Designing a minibinder for an ECF sigma-70 factor

A tyrosine set between two arginines marks this site on the ECF-subfamily RNA polymerase sigma-70 factor of Sinomicrobium oceani. Structures and outcomes here are all computed, not measured.

Target: MTTPYTTESDARIDRFARRVQNSDKEAFNILFNMLWEPMYTYAASMLPDRSVAEDLVQEVWIDYWQRREEVQIRHIKPYLYRAIRYRCYNALRDSKFTPLQAETAHTITTPAETELEEDVTELSKKIQTIIADLPERCREIFTLSRIHHYSNTEIAGQLQISRRSVENQLSLALAKLRRELYVVRIFFF

Starting 67-residue binder: MRRFRFRFRLSGPLSLSEVVRLIRELRPAYRAFLRAAEDGGFTDEEIEETLEEFFEDLVDALLALTR

Structure prediction before any mutation:
């Protein structure tokens, strides 16, 4: 049996993060030096421009410092990786080409990209079928959250139910999607 | 923690090519995460949560597809 990580390393990193919450600049610098390079490697794997990857990682660290007293972070590594992933996805979306640039990129498209387009279309149809099969209230809450981008608080207010009920219904919907799309995870990843 | 996670979303409808681009970029990010997880520093729970987030990103990208 092999263990993919060490408990002492995790505990030490999280102890530094607790010190950062108390504005300990030395702990912040230690965390930065430990985690910057692997976070950069992660961001660079998603982005074509190394300079953009550097900027996004820097923005995550600046935001972390600025919000250190407001955000309760149980585990710092997952938090930072979630933050950089979010920024990378936004950068990719925000870097959309103009119609001319998009057509140029499409012109050099390989056969493998056509196969992925067919897979994406089929998966989209399957997800719509699964969503249609959700109980009516669950489907309504899921649609407001994931398609219309309402917060859980906004959904709770609009439907006059508790925020916990919203969270429970969203959890049930995602669990159904996970179960019915399990083989898809293997196929795409 | 939960507030930060729930603020991540893809806005607006996306074309098929935009969705394909986002999904194509998920794979190297997923692989880079698996490599980092193999080097340690994540609990089993943290790994499951992160894999779940990749799944949610995939679902959100597919839901953003315009017809």

Each variant mutates the template, the best binder so far. Mutated residues are the binder's, and their contact partners are the target's.

1. R27W+F55I alters R27, which grazes F188 and F189, and F55, which lies against L177, R178 and L181. Is the target predicted to be held more firmly? No, less firmly, and no reliable pose emerges. Isoleucine may fill that patch poorly, though the new tryptophan could also be responsible.

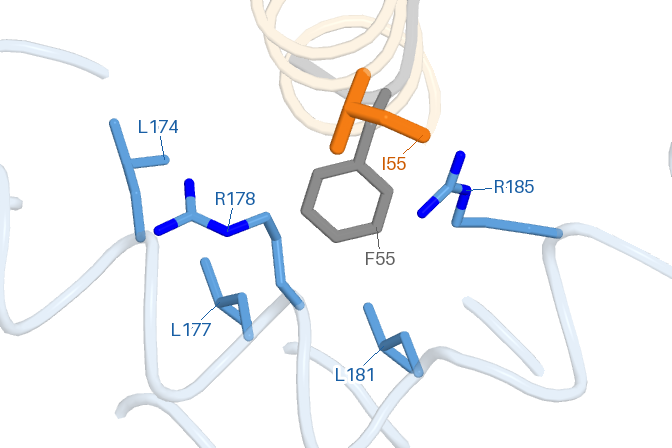
F55I near target L177, R178 and L181, overlaid on the template's pose, with the old side chain gray, the new orange and target residues blue. Each close-up shows one of several predicted models, with close polar atoms joined by dashes; the discussion ignores those that don't recur across predictions.

2. G40M+D44S+D57N changes G40, which brushes Y5, the contact-free D44, and D57, salt-bridged to R85. Is this predicted to harm or help the complex? It harms it. The binder cannot be placed with confidence, leaving the cause open.

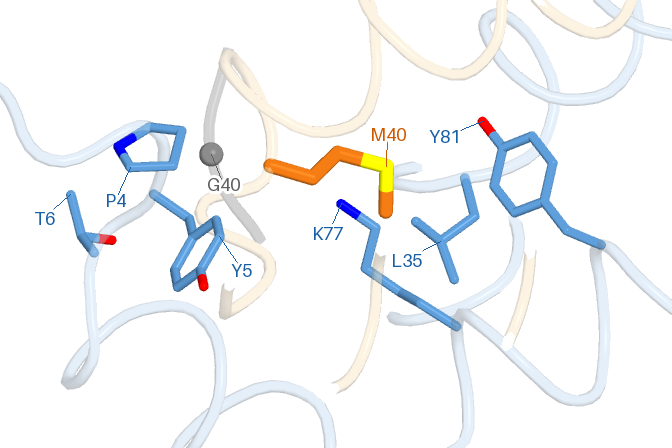
G40M near target Y5, K77 and Y81, overlaid on the template's pose.

3. In Y30F+E46Q+D60L, the old residues meet F189 (Y30), H75 and P78 (E46), and R146 (D60, by a salt bridge). Is the modelled effect neutral? No, it is detrimental, with an uncertain pose. Leucine cannot pair with arginine, one possible cause.

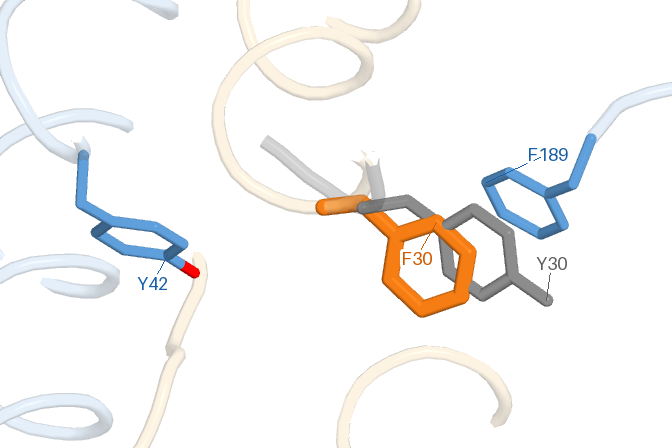
Y30F near target Y42 and F189, overlaid on the template's pose.

4. G41A+T43A+E52A replaces G41, lightly touching Y5, D10 and K77, the unengaged T43, and E52, salt-bridged to R178. Is a firmer hold expected? No, about as firm, so the template stays. The binder shifts, and of the alanines only A52 grazes the target, at R178. That salt bridge appears dispensable.

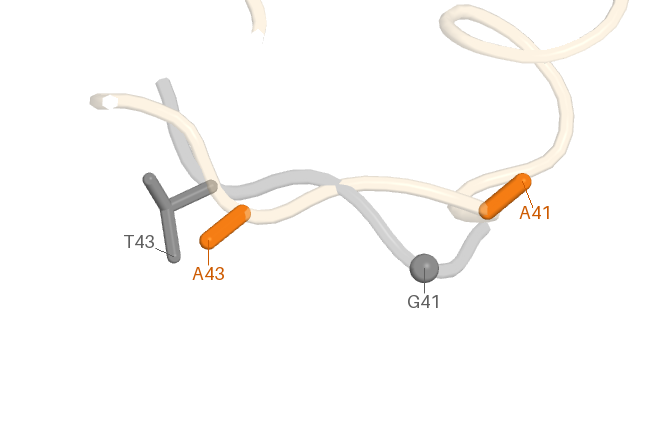
G41A and T43A, with the template overlaid on the new pose.

5. S11A+F42K+D57E affects S11, near R93 and H149, F42, resting on P78, and D57, paired with R85. Harmful or helpful in the prediction? Neither, and the template stays. The binder moves and none of the new residues keeps a lasting contact, suggesting the old contacts are replaceable.

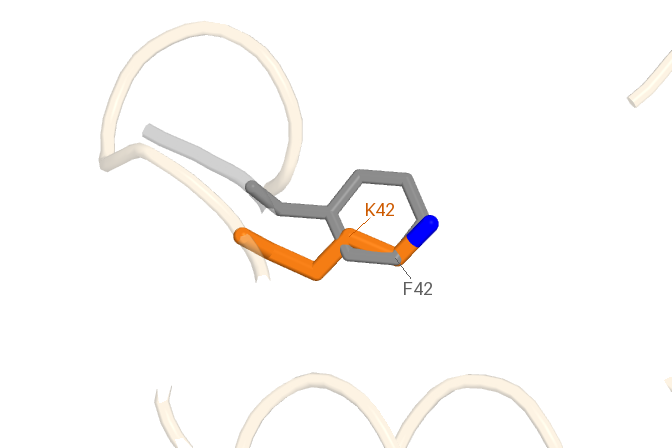
F42K, with the template overlaid on the new pose.

6. P28A+L62I changes P28, against S45, and L62, against V120, L123 and I127. Is it neutral for predicted binding? No, it is beneficial and becomes the template. A28 only skims S45, while I62 meets L123, S124 and I127. Isoleucine may fit this largely nonpolar face better, or removing proline may regularize the binder's first helix.

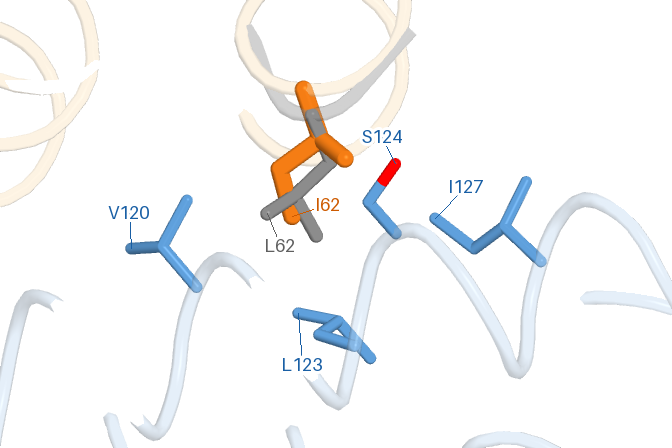
L62I beside target V120, L123, S124 and I127.

7. S11T+R24Q+E53I replaces the now unengaged S11, R24, which skims E113 and L116, and E53, salt-bridged to R82 and R85. Does the model show a firmer hold? Yes, and this is the new template. In a shifted pose, T11 grazes R93, Q24 lies against L116, and I53 against P78 and R82. Nonpolar contact with the proline ring and arginine's carbon chain may outweigh the lost charge pairs.

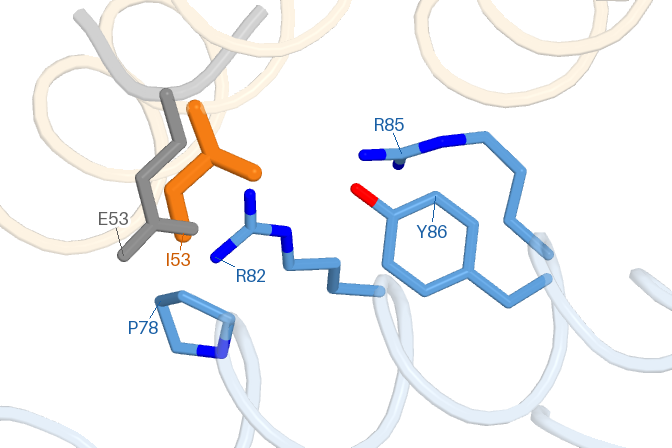
E53I beside target P78, R82, R85 and Y86.

8. L26Y+T50W enlarges L26, nestled against Y89 and F188, and T50, which brushes P78. Is that expected to hurt or help? It hurts. Neither new ring engages the target, the binder moves, and its A29 loses a backbone hydrogen bond to the target's Y42. Either ring may be too bulky.

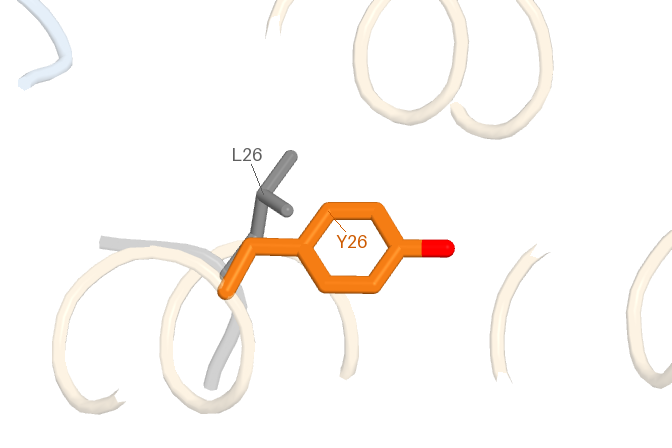
L26Y, with the template overlaid on the new pose.

9. R2Y+L26Y alters R2, lightly touching S151 and E154, and again L26, against Y89 and F188. Is the computed effect neutral? No, it is detrimental. Y2 reaches R82, but Y26 again finds no partner and the same hydrogen bond disappears. The repetition suggests that tyrosine fits poorly here, though it is never tested alone.

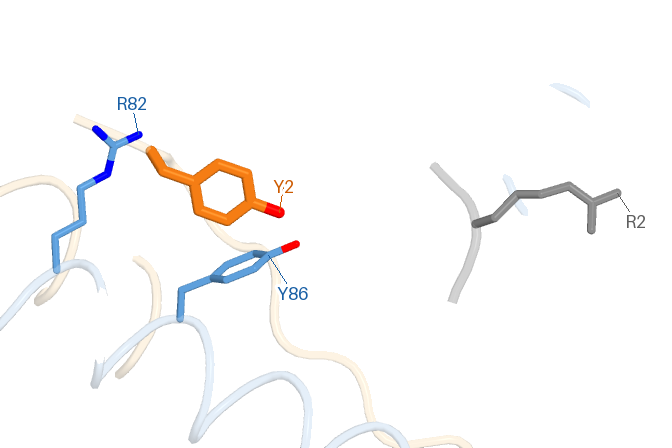
R2Y near target R82 and Y86, with the template overlaid on the new pose.

10. R35Y+L58K replaces R35, skimming S45, and L58, against F187 and F188. Is the predicted grip firmer? No, far weaker. In a shifted pose, Y35 makes no lasting contact, while K58 touches F187 and hydrogen-bonds to its backbone. That bond probably cannot repay placing a charge among phenylalanines.

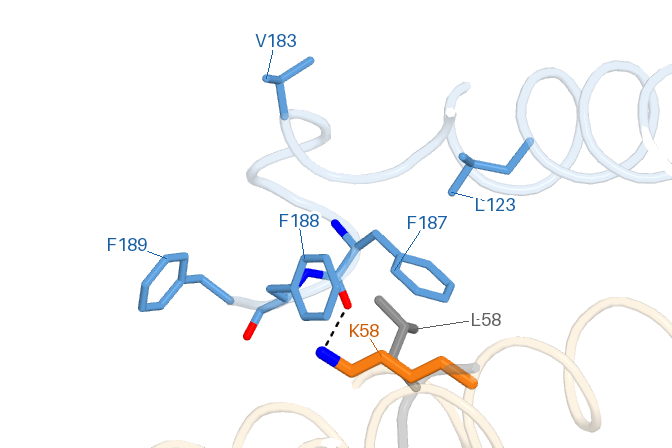
L58K beside target F187, F188 and F189.

11. I23V+L34E+D44E changes I23, which grazes V120 and F187, and L34 and D44, both without lasting contacts. Is it predicted to harm or help? It helps, and becomes the template. V23 brushes L116 and V120, neither glutamate engages, and the binder's D57 loses its salt bridge to R85. The contacts do not explain the gain.

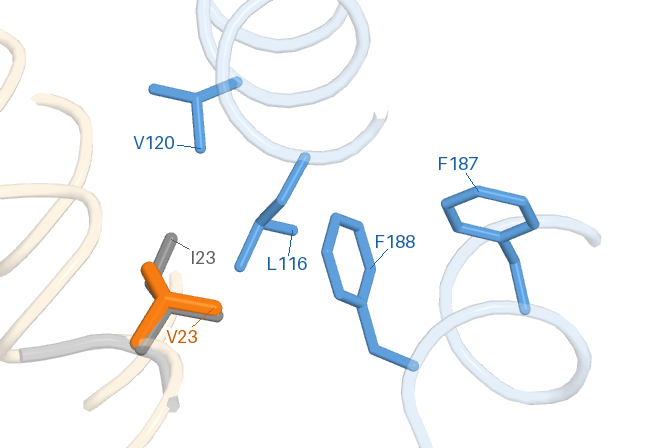
I23V near target L116, V120, F187 and F188.

12. E52L+F54L+L63I alters E52, now just skimming R74 and R178, F54, against R85, and L63, against F142. Is it neutral in the model? No, it is strongly detrimental. L52 lies against R178, and L54 and I63 keep the old partners. These contacts reveal no cause, though side-chain shape may matter.

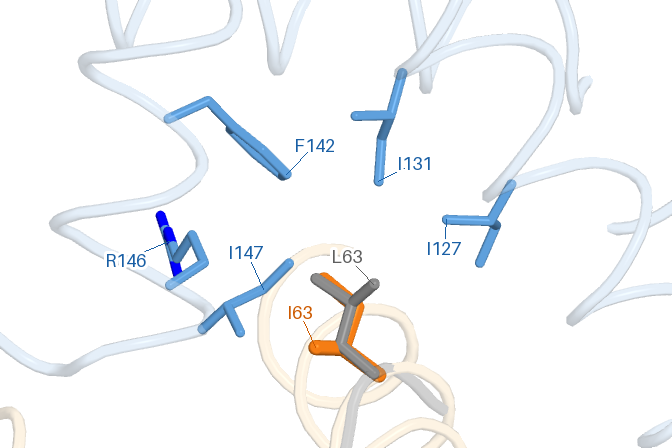
L63I beside target I127, I131 and F142.

13. E45S+E56Y replaces E45, which brushes H75, and E56, which touches L174 and forms a salt bridge with R146. Is firmer binding predicted? No, much weaker. The binder adopts a different pose, with S45 unengaged and Y56 still against L174. Losing the charge pair with R146 is a likely cause.

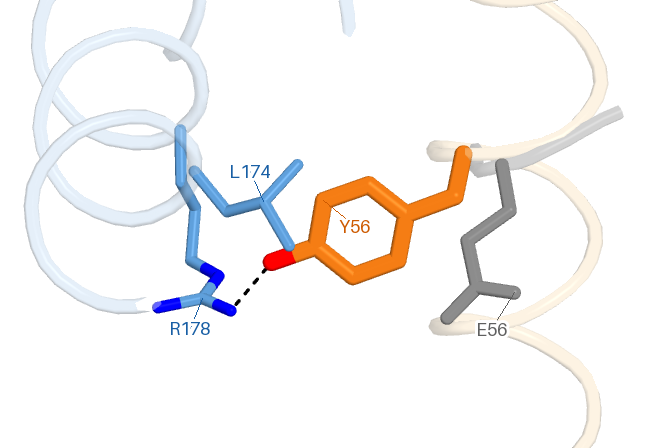
E56Y near target L174 and R178, with the template overlaid on the new pose.

14. I53V+E56K+L58A changes I53, against P78 and R82, E56, paired with R146, and L58, now against V184 and F188. Harmful or helpful, as computed? Very harmful. The binder shifts, V53 and A58 lose touch with the target, and K56 keeps only L174. Shorter side chains and a positive charge near R146 could each contribute.

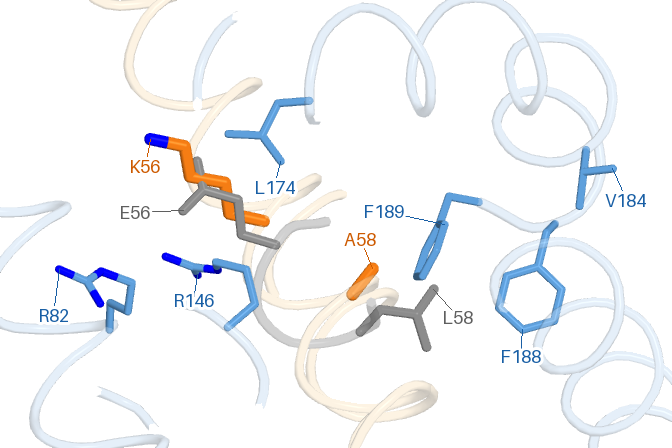
L58A and E56K near target R146, L174, V184 and F188.

15. L22P+F55V replaces L22, grazing Y89 and R93, and F55, against L177, R178 and L181. Is a neutral result expected? No, it is strongly detrimental. P22 skims R93, and V55 retains only R178. As with variant 1, a small branched residue may fail to span the leucines, though proline could also distort the binder's first helix.

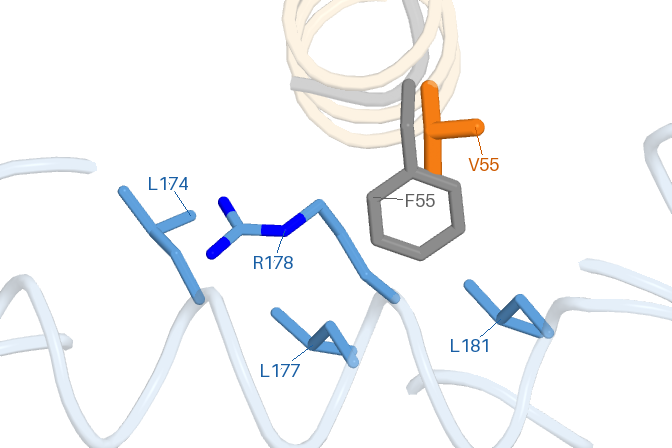
F55V beside target L174, L177, R178 and L181.

16. L10F+E49P+E56K alters L10, near H149, E49, which touches H75 and P78 and pairs with R74, and E56, paired with R146. Is the modelled hold firmer? No, far weaker. The binder shifts, F10 meets R82, P49 disengages, and K56 keeps only L174. Every replacement of E56 loses R146, a plausible shared cause, although proline may also disturb the second helix.

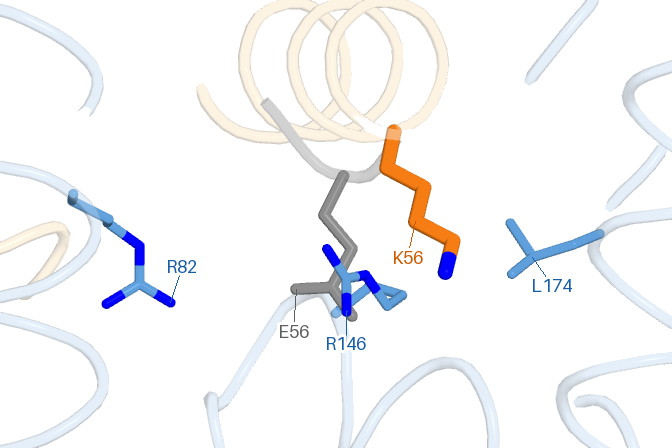
E56K near target R82, R146 and L174.

The best design is variant 11, carrying S11T+I23V+R24Q+P28A+L34E+D44E+E53I+L62I. Its interface is confidently modelled, and its predicted binding is far better than the starting design's.

Final binder: MRRFRFRFRLTGPLSLSEVVRLVQELRAAYRAFERAAEDGGFTEEEIEETLEIFFEDLVDAILALTR

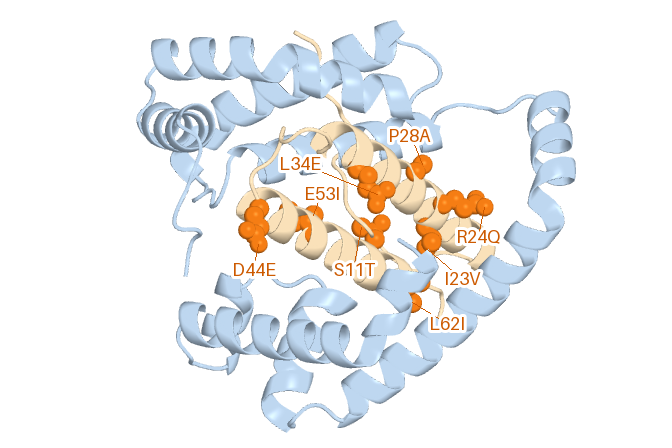
The final complex, with the target pale blue, the binder pale orange and side chains that differ from the start as orange spheres.

The predictions favor acidic binder residues at 56 and 60, facing the target's R146, with the evidence strongest for E56. They also favor well-fitted nonpolar side chains: F55 across L177 and L181, L58 against V184 and F188, L26 against Y89, I62 along V120 to I127, and I53 over P78 and R82. The binder's F54 and L63, against R85 and F142, seem best retained, while salt bridges from its positions 52 and 57 look optional.

The predictions disfavor lysine or tyrosine at binder position 56, lysine or alanine at 58, small branched residues at 55, tyrosine at 26, and new prolines within the helices. Because every variant combines mutations, each of these preferences is an inference.